Target, a Mop domain-containing protein from Cytophagia (the sequence may be one domain of it): MNSFKAKISDIKTSGSFSLVSLNANGLKLKSIVIDTPETADYIQLNNEVNVIFKELEASIAIQANLPISLQNQISGDITDIQKGQLLARITLQTQVGPITSVITSGSADKLGLTVGQEVFALIKTNELMLSKE

Starting binder, a 75-residue minibinder: GVISREEFEEALDFLKQLVKDNAEKFSDLELRFFEIRFSRIERIFKHHKELVEIFLSLVYDDIQEELLVAYEFNQ

Predicted structure:
Amino acid sequence: MNSFKAKISDIKTSGSFSLVSLNANGLKLKSIVIDTPETADYIQLNNEVNVIFKELEASIAIQANLPISLQNQISGDITDIQKGQLLARITLQTQVGPITSVITSGSADKLGLTVGQEVFALIKTNELMLSKE
Amino acid sequence: GVISREEFEEALDFLKQLVKDNAEKFSDLELRFFEIRFSRIERIFKHHKELVEIFLSLVYDDIQEELLVAYEFNQ
């Protein structure tokens, strides 16, 4: 499980959903939530929030800026690779601190992941959870 | 169909008990993640009853996925 602090920089609400733009130490992120400023008081411009996401929801790309719809890309250097039987936990050092991604062991092998390699964690907007401090 | 309050409370209590029964397998951050998920489902039941069954299923999947991660790495 990953968590770091971010500040809300923009909010676009439609119906019951909000697209929340975030800034975490210069890293720009987006989260789509089933909350609005009317239903959740933490959704306000300039509020500090926790960003929380599961390790299993973070994919690894070995190239920057892939032409894909995933809006959250966190660059980092691999500091650890822990292999289980089916899964591998990849730890990155990033500008928001340590981040972990869990992918299949076969995917880790196919990508040739090694400690010291720069990679990019990719997370869907709906997989970032926000909470108040 | 639309879940009744009784059915919702039973399903939510089942998920809470599942987390409680496995609490030693989870970090404090994972336990907090589940608490936030439970609070959110209650808001969804209040405001968007038609989506509640989907979100209950997603939280069940969250618990199972975190148990899988715990099984793989917490030897």
């Amino acid at each position: 499980m990953n968590s770091f602090k971010a500040k809300i920089s923009d909010i676009k609400t439609s119906g019951s959903f909000s697209l929340v733009s975030l800034n975490a130490n210069g890293l720009k992120l987006k989260s789509i939530v089933i909350d609005t400023p009317e239903t959740a008081d933490y959704i306000q411009l300039n509020n500090e929030v926790n960003v929380i996401f599961k390790e299993l929801e973070a994919s690894i790309a070995i190239q920057a800026n892939l032409p894909i719809s995933l809006q959250n890309q966190i660059s980092g250097d691999i500091t650890d690779i822990q292999k289980g039987q089916l899964l591998a936990r990849i730890t990155l050092q990033t500008q928001v601190g340590p981040i972990t991604s869990v992918i299949t062991s076969g995917s880790a092998d196919k990508l040739g992941l090694t400690v010291g390699q720069e990679v990019f964690a990719l997370i869907k907007t709906n997989e970032l959870m926000l909470s108040k401090e | 169909g639309v879940i009744s309050r009784e059915e919702f409370e039973e399903a939510l209590d089942f998920l809470k008990q599942l987390v409680k029964d496995n609490a030693e397998k989870f970090s404090d951050l994972e336990l907090r993640f589940f608490e936030i998920r439970f609070s959110r489902i209650e808001r969804i039941f209040k405001h968007h009853k038609e989506l509640v069954e989907i979100f209950l299923s997603l939280v069940y999947d969250d618990i199972q996925e975190e148990l899988l991660v715990a099984y793989e790495f917490n030897q």

The binder meets the target mainly through its second and third helices. At one end of the site, binder Leu29, Glu30 and Phe33 lie against target Met1, with Phe33 also reaching target Lys54 and Met129. In the middle, binder Arg40 and Arg43 form salt bridges with target Asp35, near a greasy contact point at target Ile34. Along the third helix, binder Asp62 and Glu65 pair with target Lys54. Binder Glu72 hydrogen-bonds to the backbone of target Gln85, Leu86 and Leu87, and binder Phe73 packs among target Gln82, Leu87, Ala88, Arg89 and Val102.

Structures and outcomes alike come from a prediction model; nothing here has been tested at the bench.

## Positions 32, 36, 40 and 65

What does R32Y/I36V/R40Q/E65D do to the starting design? This candidate is a better predicted binder and becomes the current lead. Arg32 has only loose contact with the target, whereas Tyr32 packs on target Ile52 and hydrogen-bonds to target Ser131. Val36 keeps Ile36's packing on target Met129 and Ser131, and Asp65 keeps the salt bridge with target Lys54. Gln40 gives up Arg40's salt bridge and hydrogen bonds. The new Tyr32 contacts may outweigh that loss, though the four substitutions are not separated.

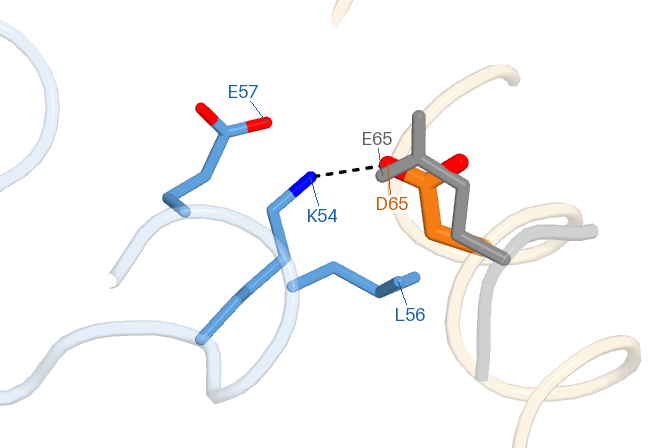
Close-up of E65D near target Lys54, Leu56 and Glu57, with the old side chain gray, the new one orange and the target's residues blue. In every panel, a dashed line is a polar contact in that particular model; only those that persist from model to model count as bonds in the text.

## Positions 33, 47, 65 and 72

Can the current lead take F33I/H47N/D65E/E72A? The candidate is a far poorer predicted binder, so the lead stays. In the lead, Phe33 packs on target Met1, Ile52, Lys54 and Met129, His47 packs on target Thr39, Asp65 pairs with target Lys54, and Glu72 holds target backbone. The model gives no reliable placement for the altered binder, so its new contacts cannot be read. Losing Phe33's aromatic bulk and Glu72's polar group together may be part of the problem.

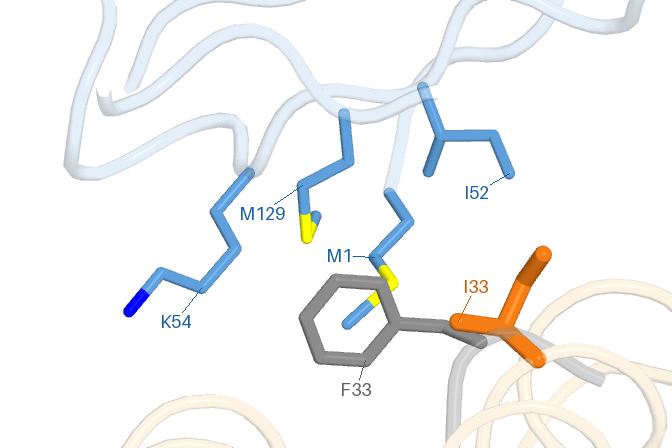
Close-up of F33I with target Met1, Ile52, Lys54 and Met129.

## Positions 30 and 72

How does the lead respond to E30R/E72I? The pair is predicted to diminish binding, and the lead is kept. Glu30 sits on target Met1 with target Glu55, a like charge, nearby. Arg30 still packs on Met1 and gains a salt bridge with Glu55, but it also comes near target Arg89. Ile72 keeps packing on target Leu87 but loses contact with Leu86 and all of Glu72's hydrogen bonds. A likely reason is that a hydrocarbon side chain cannot replace those polar contacts.

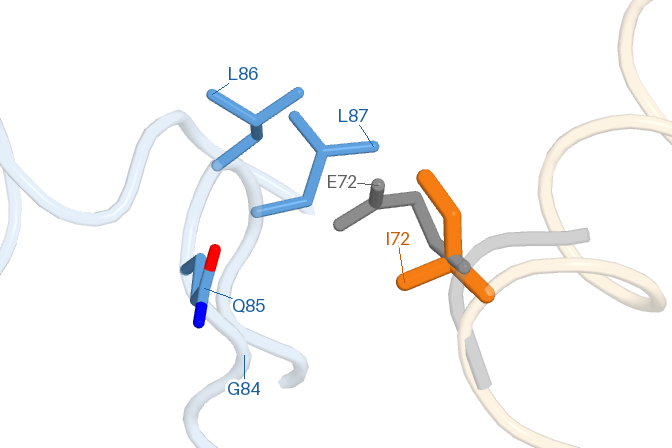
Close-up of E72I with target Gly84, Gln85, Leu86 and Leu87.

## Positions 55, 72 and 73

What if aromatic and acidic positions on the third helix change together, as F55L/E72Y/F73Y? Predicted binding falls sharply, and this candidate is set aside. The lead has Phe55 on target Ile34, Glu72 bonded to the target backbone, and Phe73 packed among target Gln82, Leu87, Ala88, Arg89 and Val102. The model cannot settle on a placement for the new binder, so the contacts do not show which substitution matters most.

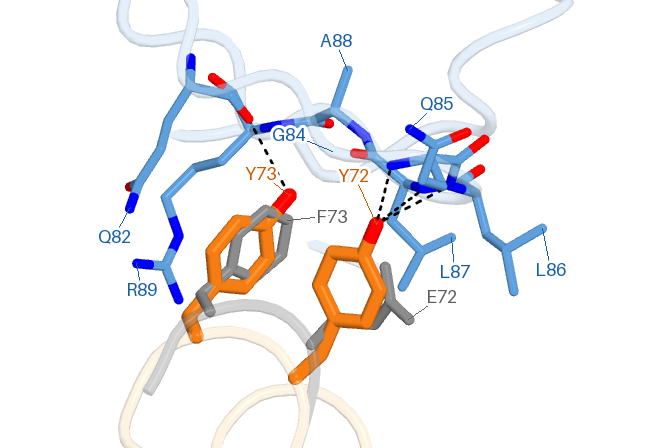
Close-up of E72Y and F73Y with target Gln82, Gly84, Gln85, Leu86, Leu87, Ala88 and Arg89.

## Positions 33 and 48

Does F33Y/H48P suit the site? It is a poorer predicted binder than the lead, which remains in place. Tyr33 keeps contact with target Met1, Ile52 and Met129 but not Lys54. In the loop, His48 packs on and hydrogen-bonds to target Ser16, while Pro48 has no lasting contact. Binder His47 picks up a hydrogen bond to Ser16 but leaves target Thr39. Proline's side chain has no hydrogen-bonding group, which may explain part of the drop.

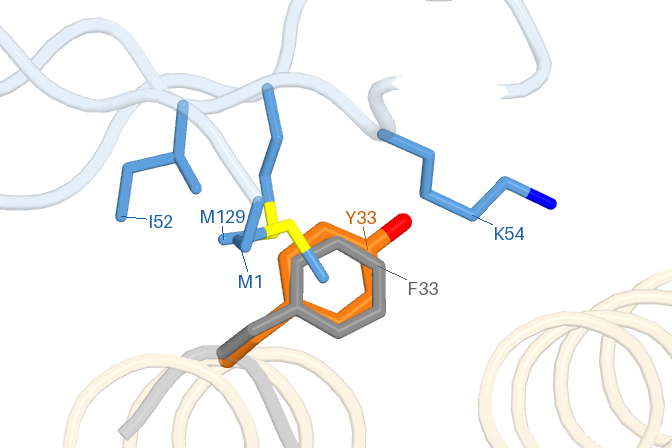
Close-up of F33Y with target Met1, Ile52, Lys54 and Met129.

## Positions 29, 40, 69 and 72

How does the lead fare with L29F/Q40E/V69I/E72D? Predicted binding is far weaker, and the lead is unchanged. Phe29 keeps target Met1 but loses Asn2 and Ser3. Glu40 sits near target Asp35, and Ile69 makes only loose contacts where Val69 packs on target Leu56. Asp72 preserves the backbone hydrogen bonds, so their loss cannot be the cause. Repulsion between Glu40 and Asp35 is one plausible contributor.

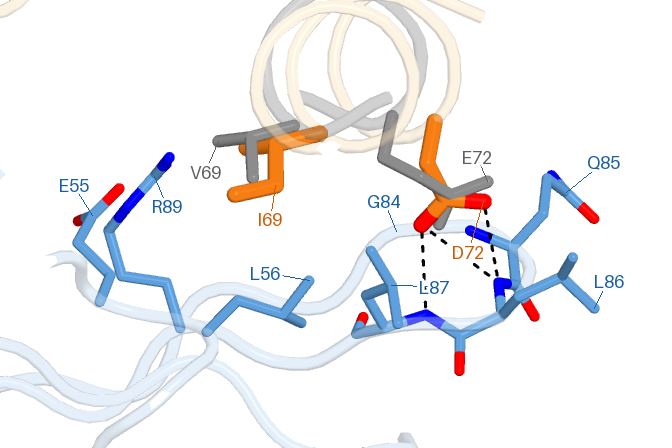
Close-up of V69I and E72D with target Glu55, Leu56, Gly84, Gln85, Leu86, Leu87 and Arg89.

## Positions 33 and 51

What happens when F33L/L51F shifts aromatic bulk from one helix to the other? The swap is predicted to diminish binding, and the lead is retained. Leu33 holds target Met1 and Met129 but loses Ile52 and Lys54. Phe51, by contrast, packs on target Ser16, Phe17 and Ile34, where Leu51 has only a loose contact. The gain at 51 does not make up the difference; Leu33's smaller, non-aromatic side chain may fill its spot less well.

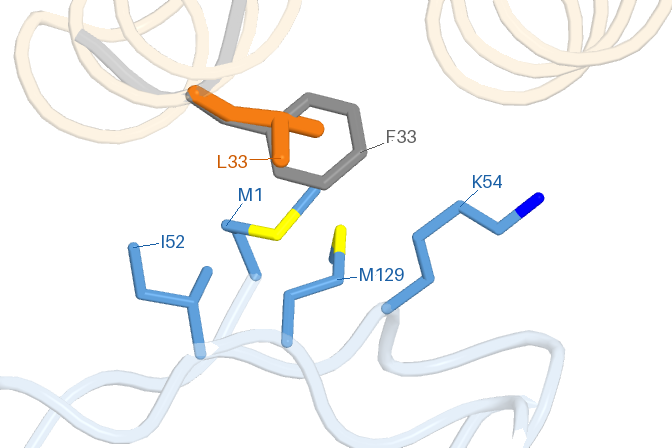
Close-up of F33L with target Met1, Ile52, Lys54 and Met129.

## Positions 43, 47, 65 and 72

Can the lead accommodate R43K/H47W/D65E/E72L? This is a far poorer predicted binder, and it is not carried forward. Lys43 loses Arg43's salt bridge with target Asp35, and Trp47 loses His47's packing on target Thr39. Glu65 keeps its salt bridge with target Lys54 but no longer packs on Leu56. Leu72 touches target Leu87 without the backbone hydrogen bonds. Losing polar contacts at both 43 and 72 probably contributes.

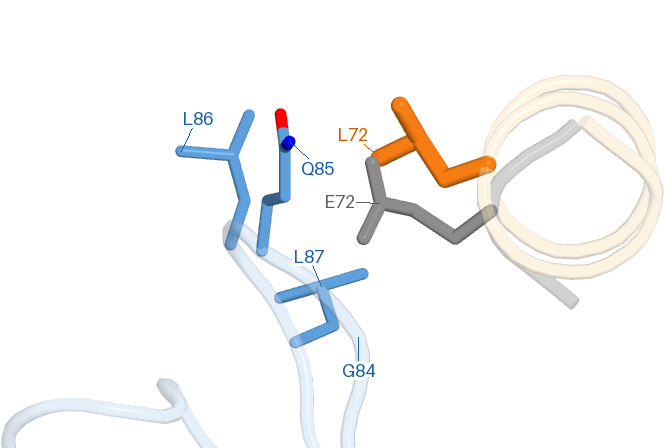
Close-up of E72L with target Gly84, Gln85, Leu86 and Leu87.

## Positions 37, 55 and 61

What does R37K/F55Y/D61Q do? The candidate is predicted to boost binding and becomes the current lead. Its direct contacts hardly move: Lys37 still packs on target Met129, Tyr55 still packs on target Ile34, and position 61 touches nothing before or after. Binder Gln40 and His48 now also pack on Ile34. That added packing may help, but the individual contributions are unknown.

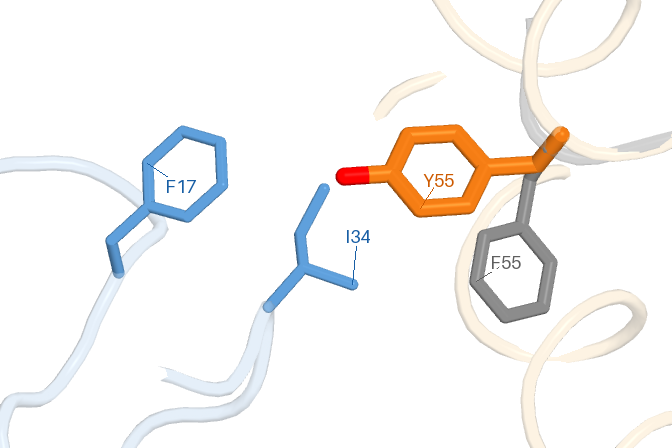
Close-up of F55Y with target Phe17 and Ile34.

## Positions 41 and 48

How does I41L/H48N compare with this new lead? It is a better predicted binder and takes over as the current lead. Position 41 has no steady target contact with either residue. Asn48 keeps His48's hydrogen bond to target Ser16 and its packing on target Ile34, while giving up packing on Ser16. These contacts do not account for the gain.

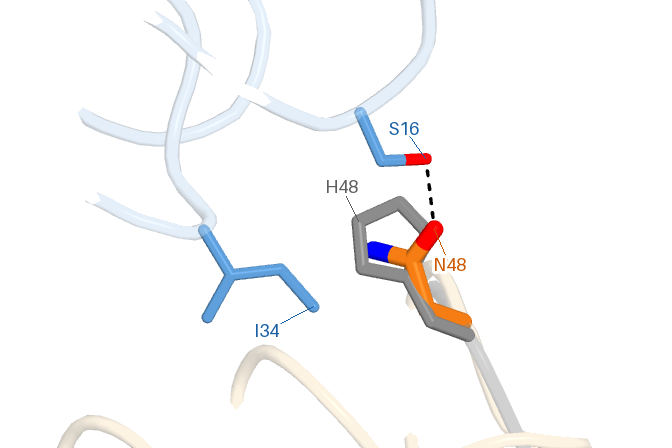
Close-up of H48N with target Ser16 and Ile34.

## Positions 29, 33 and 71

Does L29G/F33Y/Y71H work in the updated lead? It is predicted to diminish binding, so the lead stands. Leu29 packs on target Met1, Asn2 and Ser3; Gly29 only grazes Met1. Tyr33 retains all of Phe33's packing partners, and position 71 has no steady contact either way. Glycine's missing side chain is a reasonable suspect, though the three substitutions came together.

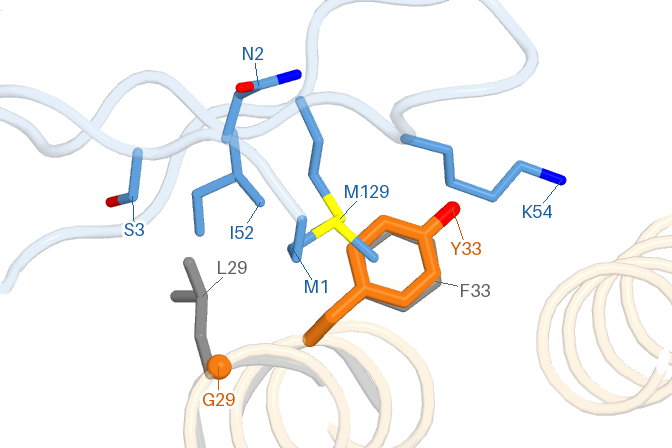
Close-up of L29G and F33Y with target Met1, Asn2, Ser3, Ile52, Lys54 and Met129.

## Positions 33, 37, 68 and 72

What becomes of the lead with F33W/K37E/L68R/E72Q? Predicted binding drops heavily, and the lead holds. Trp33 gains target Ser131 but loses Lys54. Glu37 no longer packs on target Met129, Arg68 leaves target Leu87, and Gln72 keeps Leu87 but none of Glu72's backbone hydrogen bonds. Swapping greasy Leu68 for a charged side chain may cost packing beside Leu87.

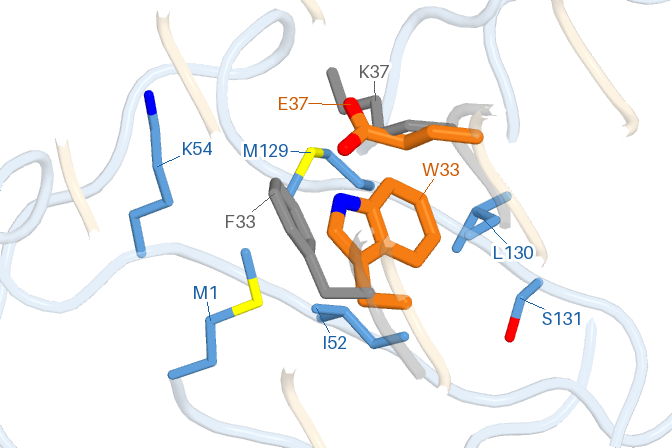
Close-up of F33W and K37E with target Met1, Ile52, Lys54, Met129, Leu130 and Ser131.

## Positions 30, 51 and 72

Where does E30Q/L51E/E72S leave the lead? Predicted binding is about the same, so the lead is not replaced. Gln30 still packs on target Met1, now without a like charge facing target Glu55. Glu51 loses a loose contact with target Phe17 and Ile34. Ser72 packs on target Leu87 but loses the backbone hydrogen bonds. Relief of repulsion at 30 may offset losses elsewhere.

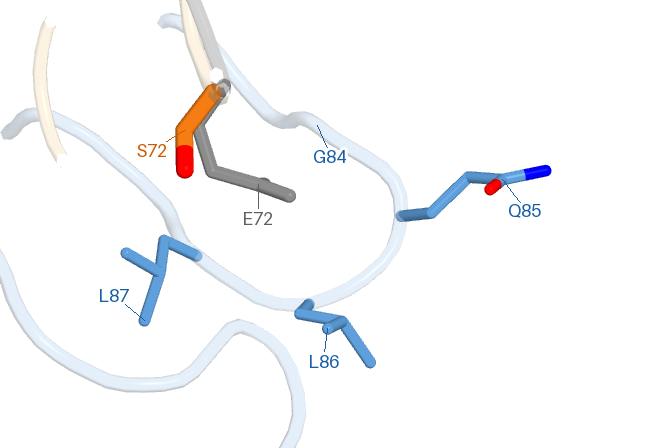
Close-up of E72S with target Gly84, Gln85, Leu86 and Leu87.

## Positions 30 and 58

And E30V/L58K? This candidate is predicted to boost binding and becomes the current lead. Val30 keeps the packing on target Met1 and removes the negative charge near target Glu55. Position 58 has no steady target contact before or after. A greasy, uncharged side chain plausibly suits the spot beside Met1 and Glu55, although L58K could also contribute.

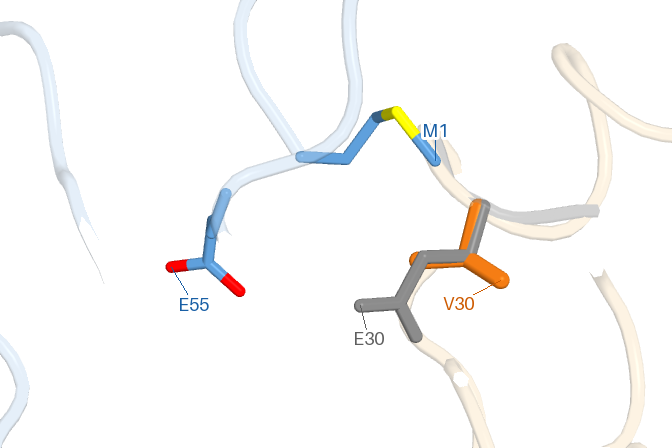
Close-up of E30V with target Met1 and Glu55.

## Positions 32, 47, 66 and 73

How does the lead tolerate Y32Q/H47Q/E66N/F73M? It becomes a far poorer predicted binder, and the substitutions are dropped. Gln32 has only loose contacts where Tyr32 packs on target Ile52 and Ser131 and hydrogen-bonds to Ser131 and the backbone of Lys132. Gln47 still packs on target Thr39, while Asn66 loosens from target Met1. Met73 gains a hydrogen bond from its own backbone to target Gln82 but loses packing on Ala88 and Val102. Losing aromatic rings at both 32 and 73 may be costly.

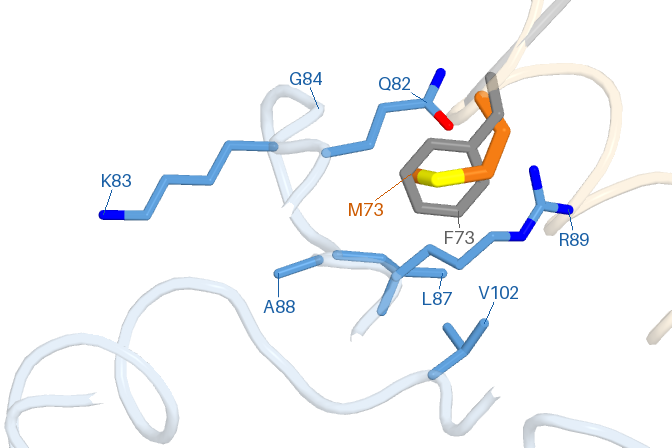
Close-up of F73M with target Gln82, Lys83, Gly84, Leu87, Ala88, Arg89 and Val102.

## Positions 29, 32 and 44

Is L29V/Y32E/I44M an improvement? No: it is a poorer predicted binder, and the lead is unchanged. Val29 keeps target Met1 but loses Asn2 and Ser3. Glu32 loses Tyr32's firm packing and hydrogen bonds, while Met44 still packs on target Ile34. Valine's shorter side chain and the missing Tyr32 ring are both plausible factors.

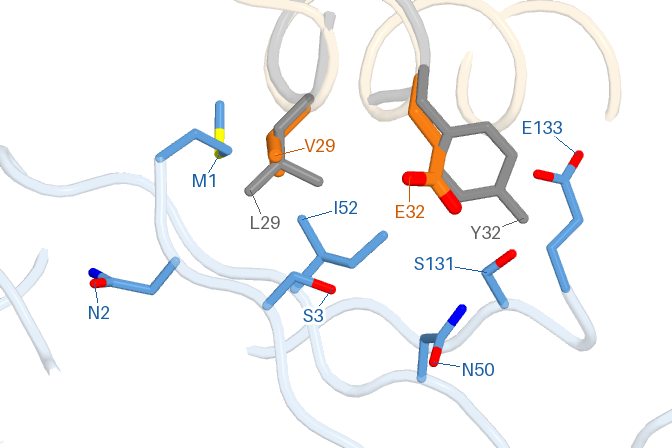
Close-up of L29V and Y32E with target Met1, Asn2, Ser3, Asn50, Ile52, Ser131 and Glu133.

## What this target wants from a binder

The best design overall is the lead created by E30V/L58K, a far better predicted binder than the starting design: GVISREEFEEALDFLKQLVKDNAEKFSDLVLYFFEVKFSQLERIFKHNKELVEIYLSKVYQDIQDELLVAYEFNQ

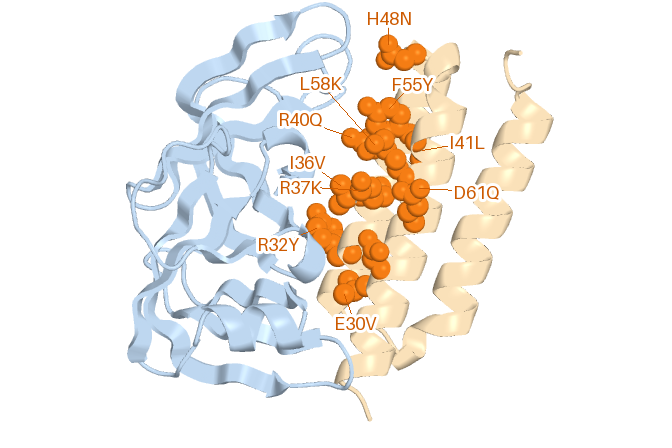
The whole complex, with the target pale blue, the binder pale orange and the side chains that differ from the start as orange spheres.

Every candidate combined several substitutions, so these lessons are what the predictions favor, not proven single effects.

On the second helix, they favor Leu at 29, an uncharged, greasy residue at 30, Tyr at 32 and Phe at 33. Phe, Gly and Val at 29 all appear in poorer candidates, as do Ile, Leu, Tyr and Trp at 33. Tyr33 can keep every packing partner, so contact alone does not explain the preference. Near target Asp35, keep Arg43 and avoid an acid at 40. Asn48 suits the loop beside target Ser16; Pro48 appears in a poorer candidate.

On the third helix, keep an aromatic residue at 55 against target Ile34, Asp at 65 for target Lys54, greasy Leu68 by target Leu87, and Phe at 73. Glu72 is the safest choice for reaching the target backbone, but the evidence is mixed: Ser72 appears in a candidate that holds level, and Asp72 keeps the hydrogen bonds in one that fares far worse.

In short, the predictions favor a greasy, partly aromatic surface with a few well-placed charges. They advise against trading its large side chains for small or charged ones, or placing acids near target Asp35 and Glu55.